Design review of a minibinder against a Streptomyces TetR-type protein

The starting design is a helical minibinder of 92 residues, set against a largely helical surface of an HTH tetR-type domain-containing protein from Streptomyces. All structures and binding effects described here are computed predictions, not measurements.

Target sequence: MLAAAYEELDRDSIAALTLDRLARRSGVHVSTIRRRWRTVEGVVVDLLAERSSVLPTPDTGDFRRDLTQLTEAIADFNNTLRNRNVIQGLLAAAAHDARVEEIVRSAFMRRTEEVTWIVRHAIERGEIPGDTDAWEVIASLAAPLYYRVLILRGVIDERLVHTTVEATYQAARSGVFVRKG

Starting design: GISIPELLEEVDEYEAGADEEEFQERLEAAEELAEEVDPDSPEESEEMVMIIAMLGAKSRDPEDAQQLTRMLGDLVETNENARKQLEKFFIL

Here is the predicted structure of the unmutated complex.
Amino acid sequence: MLAAAYEELDRDSIAALTLDRLARRSGVHVSTIRRRWRTVEGVVVDLLAERSSVLPTPDTGDFRRDLTQLTEAIADFNNTLRNRNVIQGLLAAAAHDARVEEIVRSAFMRRTEEVTWIVRHAIERGEIPGDTDAWEVIASLAAPLYYRVLILRGVIDERLVHTTVEATYQAARSGVFVRKG
Amino acid sequence: GISIPELLEEVDEYEAGADEEEFQERLEAAEELAEEVDPDSPEESEEMVMIIAMLGAKSRDPEDAQQLTRMLGDLVETNENARKQLEKFFIL
Repeated sequence: MLAAAYEELDRDSIAALTLDRLARRSGVHVSTIRRRWRTVEGVVVDLLAERSSVLPTPDTGDFRRDLTQLTEAIADFNNTLRNRNVIQGLLAAAAHDARVEEIVRSAFMRRTEEVTWIVRHAIERGEIPGDTDAWEVIASLAAPLYYRVLILRGVIDERLVHTTVEATYQAARSGVFVRKG
Repeated sequence: GISIPELLEEVDEYEAGADEEEFQERLEAAEELAEEVDPDSPEESEEMVMIIAMLGAKSRDPEDAQQLTRMLGDLVETNENARKQLEKFFIL
């Protein structure tokens, strides 16, 4: 795939064509992309690095499967000892440095909002009630994982993945997360 | 001089509370390398964030932890790649 992407680029118009595609697909203004794209190789390296280290929000068309894929991704990331140590260090620093705290808080809020699309799509498909609180669903899904990793210092195993997904799935279908005025 | 990737491996292997002299050597190396990070290198920026964060997590001395916290704050304040790489660790 990566080699094919390189071969598809026209050498004379590589910058303009790639820039237009990135702008259309990302929703980022072309001028913003052009500022970063001072060198063609720099743009390509950044794209490859970004894709290899960022997991998209699941959108399989099935609520249970999307919750499972999200939970498995969180598990894979947090079961890595290095990643766990880094996260613990970042959270500790955030407690004592406002610059780090702002970044951690903003990133966590933004990522949570992104993954609520799993719930919003399930609402659109009619799989769960229309008044479902998407943030509460994601919180219910993720809380047992972070308790296992951060508090108990344990591993997120297949049993925990299954349990938190099924508990959250059944609760969401039953209206547990419906907002009540 | 130790390189950023070499220091990352040493910090990764270091067990919290083990040899205090080895911790101080890694801390000193991290201080020097943090000043030399290429802000246009996403890889170096990410590795430096990981080094500083892991040393903080493995620190048993409050003064060292405070120093590492300041180092991390300084790094992410001036280095956009470091800021972006830090954000990647919050994948929920």

The binder's first helix meets target Arg82 through Leu8 and a salt bridge from Asp12. Its third helix lays Met50, Ala53, Met54 and Ala57 along the target from Arg82 to Leu90. From the fourth, Leu72 and Val76 touch target Val100 and Ile103, while Asp74 and Glu77 pair with target Arg99. The fifth sets Leu86, Phe89 and Phe90 against a hydrophobic patch around target Leu90, and the binder ends in a short tail, Ile91 and Leu92. Each variant is made from the best design so far, called the parent.

1. The variant with leucine in place of Phe89 is set against the parent, and its predicted binding is weaker. The phenylalanine spans target Phe77, Asn83, Val86, Ile87 and Leu90, whereas leucine reaches only Ile87 and Leu90. Binder Phe90 also shifts away from target Leu90 and Leu91, so the ring probably both fills this patch and positions its neighbor.

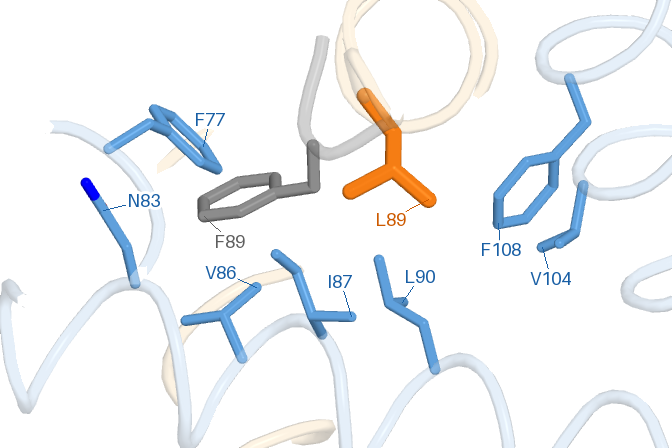
Leucine in place of Phe89 near target Phe77, Ile87 and Leu90, with the old side chain gray, the new one orange and target residues blue. The close-ups each come from a single predicted structure, whose polar contacts are dashed; the description keeps to bonds found in a majority of the models.

2. A binder carrying tryptophan in place of Glu9, isoleucine in place of Val49 and alanine in place of Leu92 falls far below the parent in predicted binding. No reliable pose emerges. In the parent, Leu92 rests on target Phe108, Ile138 and Ala142, while the other two residues make little or no contact. Shortening it may be costly, but the changes cannot be separated.

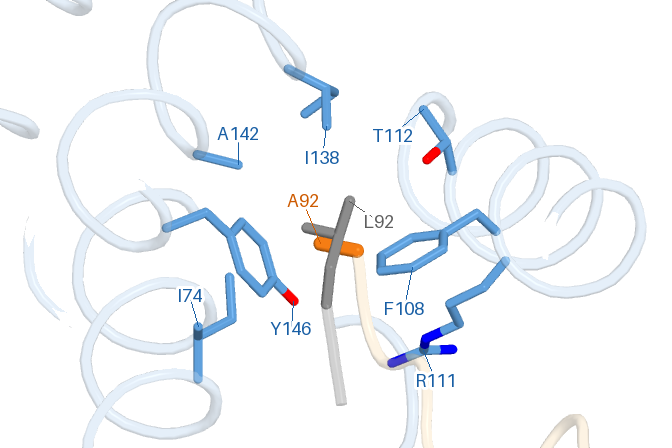
Alanine in place of Leu92, with target Phe108, Ile138 and Ala142.

3. For histidine in place of Gly73, the computed effect on binding is a large decrease. The glycine, in the fourth helix, just grazes target Asp97, Arg99 and Val100. A ring may not fit so close an approach, though the variant's placement is too uncertain to confirm this.

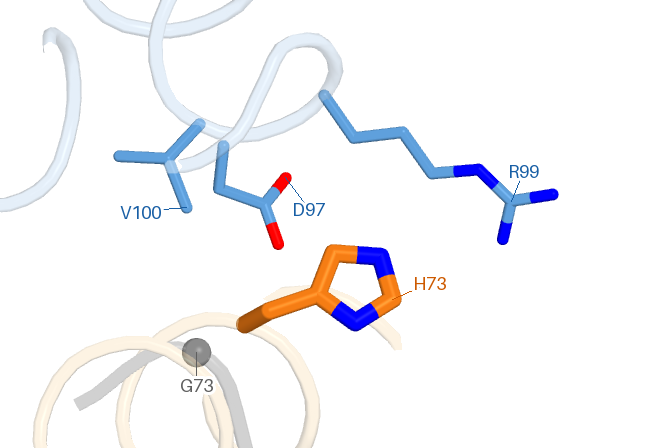
Histidine in place of Gly73, with target Asp97, Arg99 and Val100.

4. When it comes to asparagine in place of Leu72, predicted binding gets far worse. The leucine lies against target Val100, and the variant has no dependable pose. A polar amide is presumably a poor substitute here, since burying it costs hydrogen bonds to water that a valine side chain cannot replace.

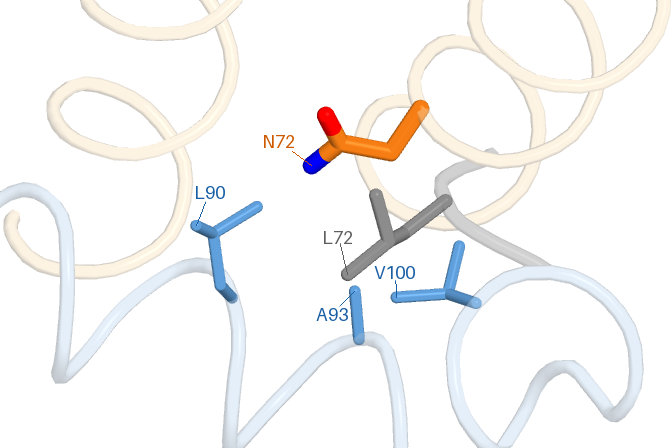
Asparagine in place of Leu72, with target Leu90, Ala93 and Val100.

5. With leucine in place of Glu22, isoleucine in place of Gly56 and phenylalanine in place of Leu92, modelled binding appears enhanced. Ile56 gives the third helix a new contact with target Gly89. Phe92 keeps the leucine's packing partners and adds target Arg111, Thr112 and Tyr146, though the backbone hydrogen bond to Arg111 goes. Position 22 makes no lasting contact either way, so the added packing at the other two is the likelier cause. This variant becomes the parent.

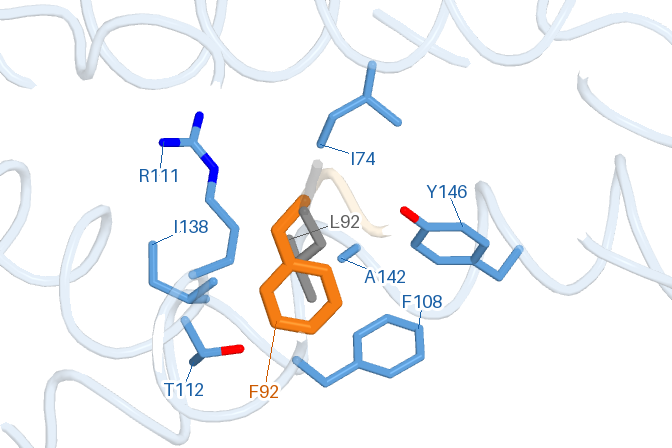
Phenylalanine in place of Leu92, with target Phe108, Arg111, Thr112 and Tyr146.

6. The variant with glutamine in place of Glu9, serine in place of Gly73 and valine in place of Arg83 is about level with the parent in predicted binding. Serine forms hydrogen bonds to target Asp97 and Arg99, and valine retains the contact with target Ile103. However, the salt bridges from binder Glu9 to target Arg82 and from binder Asp74 to target Arg99 disappear. Gains and losses may cancel, and the parent stays.

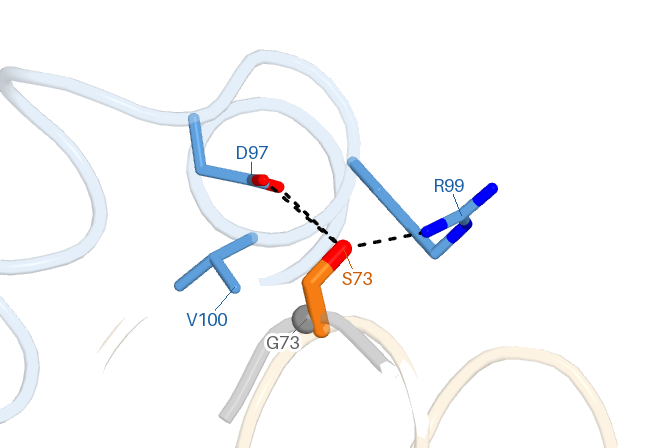
Serine in place of Gly73, with target Asp97, Arg99 and Val100.

7. Carrying phenylalanine in place of Ile56, the binder is predicted to bind far less well than the parent. The ring keeps target Gly89 and extends to Ala92 and Ala93, while binder Glu87 loses target Ile103. These contacts do not explain so large a drop; the ring may simply be too bulky.

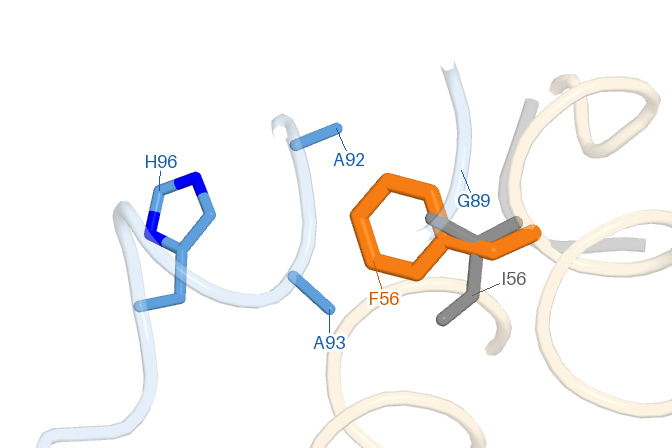
Phenylalanine in place of Ile56, with target Gly89, Ala92 and Ala93.

8. For glycine in place of Ala53, glutamate in place of Ile56 and aspartate in place of Phe92, the prediction is a large decrease in binding. Position 53 now only brushes target Val86, Gly89 and Leu90. Glu56 brings a charge against nonpolar target Gly89, Ala92 and Ala93, and Asp92 gives up the pocket around target Phe108 and Tyr146. Any of these could contribute.

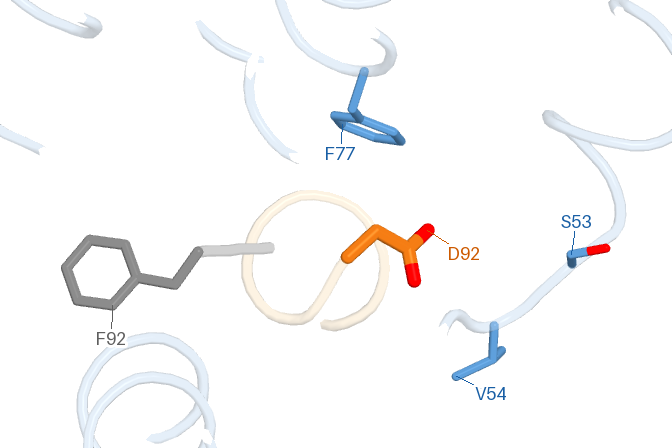
Aspartate in place of Phe92, with the old binder laid onto the new pose and target Ser53, Val54 and Phe77 drawn.

9. As for glycine in place of Ile56, expected binding gets far worse. Restoring the starting residue removes the contact with target Gly89, and binder Met54 loses target Arg82. This isolates one of the changes in variant 5 and shows that Ile56 matters in this parent, probably by covering the space beside the target's glycine.

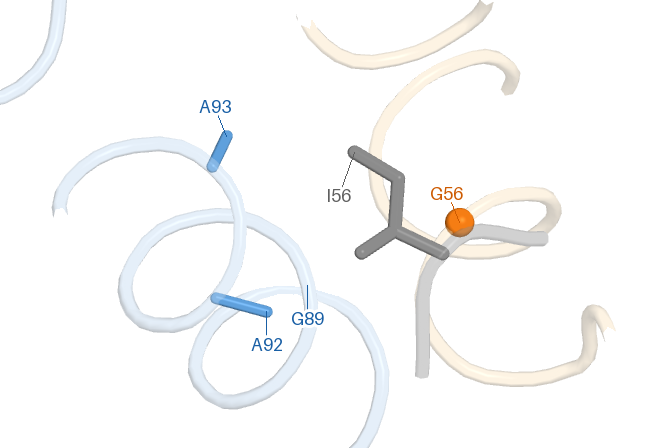
Glycine in place of Ile56, with target Gly89, Ala92 and Ala93.

10. With methionine in place of Ala57, predicted binding appears essentially unaffected. Both residues lean on target Gln88 from the third helix. The longer side chain finds no new partner, which may be why it adds nothing, and it is not kept.

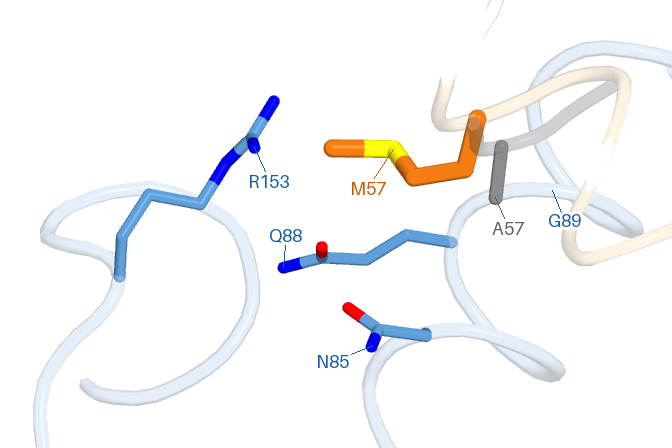
Methionine in place of Ala57, with target Asn85, Gln88, Gly89 and Arg153.

11. The variant with alanine in place of Ile91 is compared with the parent, and its computed binding is stronger. In the parent, the isoleucine touches target Leu55; alanine sits against target Arg111 instead. A smaller residue may let the tail settle more comfortably, and binder Phe92 again has a backbone hydrogen bond to that arginine. This variant becomes the parent.

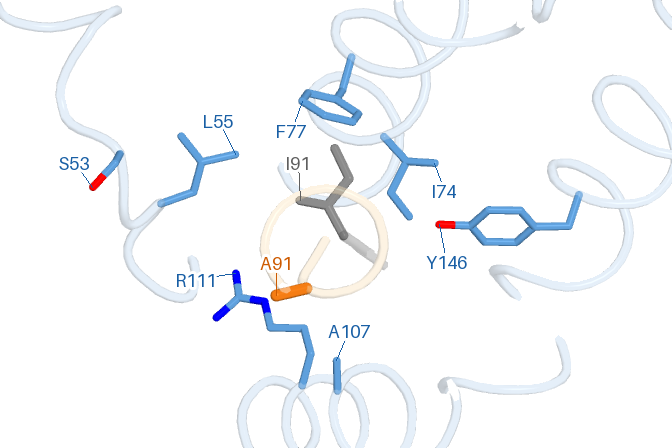
Alanine in place of Ile91, with target Leu55, Phe77 and Arg111.

12. A binder carrying phenylalanine in place of Gly73, tryptophan in place of Val76 and methionine in place of Phe92 greatly underperforms the parent in predicted binding. The new rings gain contacts around target Val100 and Ile103, but binder Leu72 loses Val100, and binder Asp74 loses its salt bridge to target Arg99. Met92 no longer engages target Ile74, Arg111 or Thr112. Crowding along the fourth helix and a looser tail are both plausible causes.

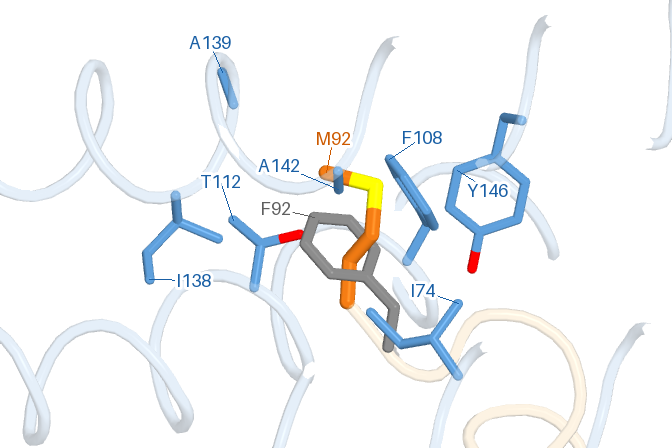
Methionine in place of Phe92, with the old binder laid onto the new pose and target Phe108, Ala142 and Tyr146 drawn.

13. For glutamate in place of Leu72, leucine in place of Asp74 and leucine in place of Val76, modelled binding shows a large decrease. Position 72 leaves target Val100 and puts a carboxylate against target Leu90, while Leu74 cannot keep the salt bridge to target Arg99. Leu76 reaches target Val100 as well as Ile103. The mismatch at 72 echoes the asparagine result, though it is not isolated here.

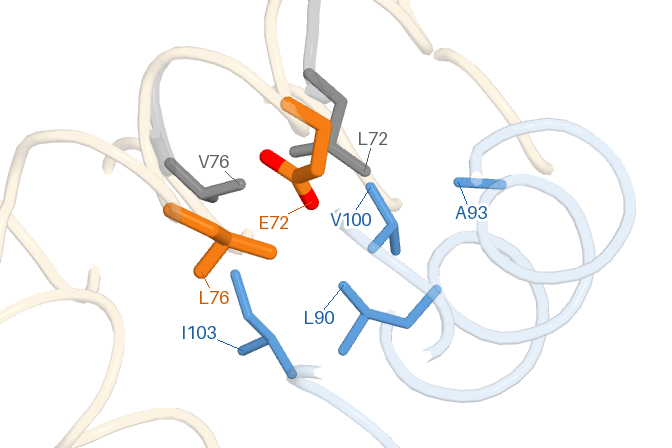
Glutamate in place of Leu72 and leucine in place of Val76, with target Leu90, Val100 and Ile103.

14. When it comes to alanine in place of Glu13, leucine in place of Met54 and leucine in place of Phe90, predicted binding gets worse. Position 13 has no stable contact before or after. Leu54 loses target Arg82, and the leucine at 90 loses target Ile87 and Leu91 while gaining Ala107. Reduced reach at either position could be responsible.

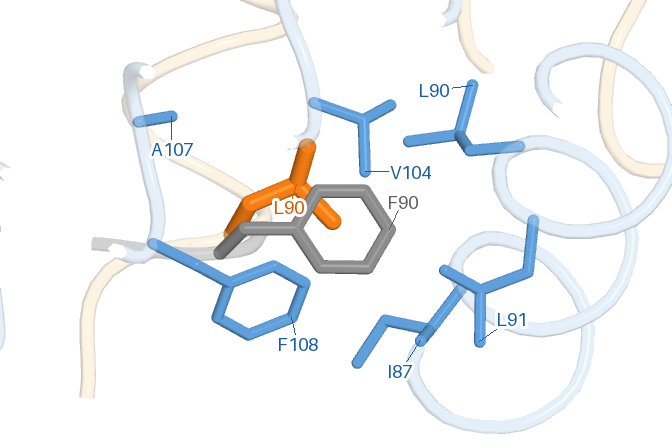
Leucine in place of Phe90, with target Ile87, Leu90, Leu91 and Phe108.

15. With tryptophan in place of Asp12, threonine in place of Ala53 and methionine in place of Leu86, computed binding appears greatly diminished. In the parent, Asp12 pairs with target Arg82, Ala53 nestles against target Val86, Gly89 and Leu90, and Leu86 bridges target Leu90 and Ile103. The variant cannot be placed with confidence, so a lost charge pair or crowding at 53 remains conjecture.

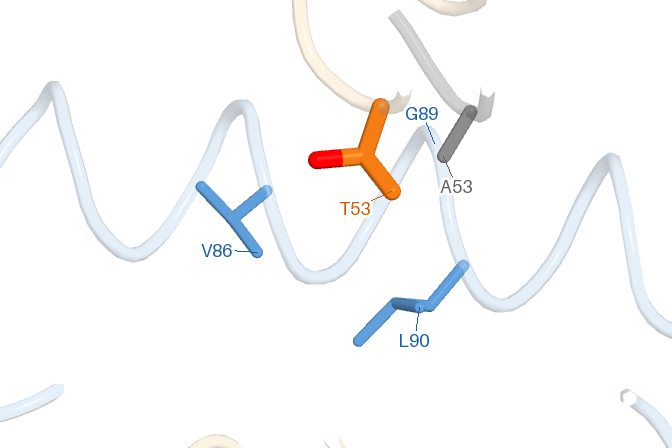
Threonine in place of Ala53, with target Val86, Gly89 and Leu90.

16. The variant with only leucine in place of Phe90 is set against the parent, and its predicted binding is inferior. The leucine touches target Val104, Ala107 and Phe108 but misses Ile87, Leu90 and Leu91, which the ring reaches. Binder Phe89 also loses target Ile87 and Leu90, suggesting that the adjacent rings support each other. This change alone could account for the result of variant 14.

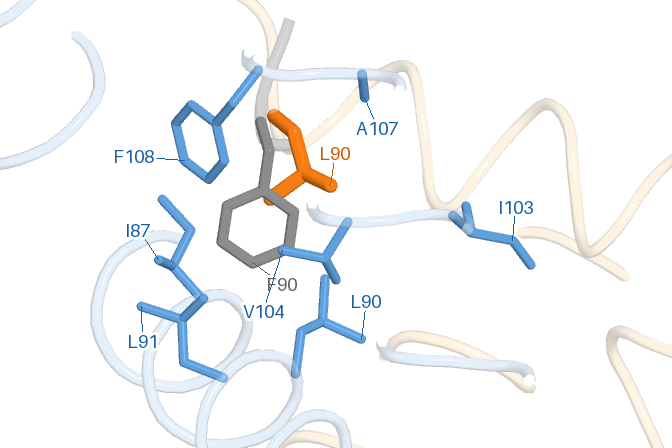
Leucine in place of Phe90, with target Ile87, Leu91, Val104, Ala107 and Phe108.

17. Carrying glutamine in place of Asp12, isoleucine in place of Met50 and tryptophan in place of Phe92, the binder underperforms the parent in expected binding. Tryptophan keeps the phenylalanine's contacts and adds target Val115, Ile138 and Ala142. But Gln12 forfeits the salt bridge to target Arg82, Ile50 trades target Val86 for Arg82, and binder Leu8, Ala53 and Ala57 lose packing. These losses may outweigh a fuller pocket, leaving the tryptophan's own effect unknown.

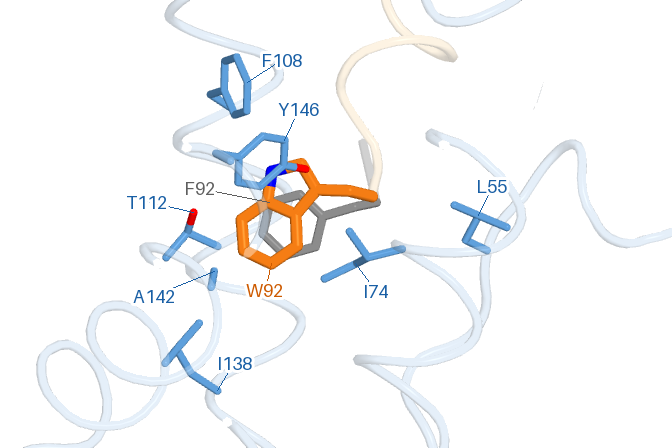
Tryptophan in place of Phe92, with target Ile74, Phe108, Ile138 and Tyr146.

18. For tyrosine in place of Met54, tyrosine in place of Ile56 and phenylalanine in place of Arg83, the predicted effect on binding is a large decrease. In the parent, Met54 lies on target Arg82, Asn85 and Val86, Ile56 covers target Gly89, and Arg83 pairs with target Glu102 while touching Ile103. Excess bulk at 56 would agree with variant 7, but there is no trustworthy pose to identify the cause.

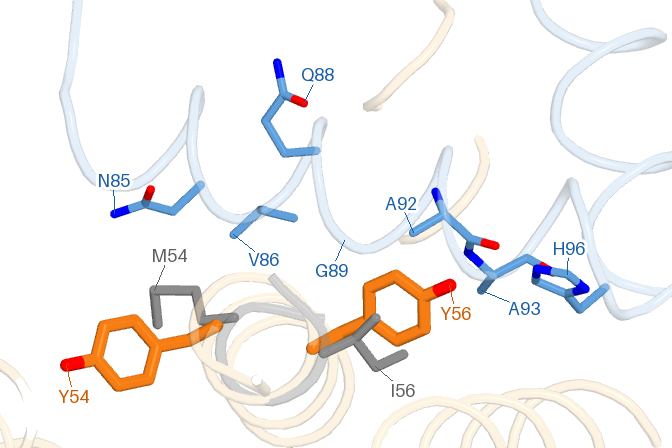
Tyrosines in place of Met54 and Ile56, with the variant laid onto the earlier design's pose and target Asn85, Val86, Gly89 and Ala92 drawn.

The best design is variant 11, which carries leucine in place of Glu22, isoleucine in place of Gly56, alanine in place of Ile91 and phenylalanine in place of Leu92. Its predicted binding is far better than that of the starting design, and its interface is modelled with confidence.

Final design: GISIPELLEEVDEYEAGADEELFQERLEAAEELAEEVDPDSPEESEEMVMIIAMLIAKSRDPEDAQQLTRMLGDLVETNENARKQLEKFFAF

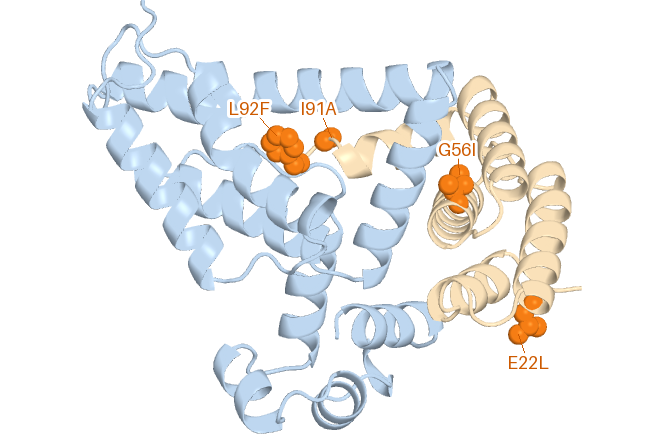
The whole final complex, with the target pale blue, the binder pale orange and side chains that differ from the start as orange spheres.

Against this target, the predictions favor hydrophobic side chains closely matched in size to their sites. Single changes support phenylalanine over leucine at binder positions 89 and 90, leucine at 72 against target Val100, isoleucine at 56 over target Gly89, and a small alanine at 91. Combined changes suggest, less firmly, an aromatic residue at binder position 92 near target Phe108 and Tyr146, alanine at binder position 53, and acidic partners for target Arg82 and Arg99.

On the binder, the predictions disfavor polar residues at 72, either glycine or an aromatic ring at 56, and rings at 73, where glycine fits and serine seems tolerated. Extra length at 57 brings no computed benefit. Touching more of the target does not by itself improve predicted binding, particularly when existing packing or salt bridges are lost along the way.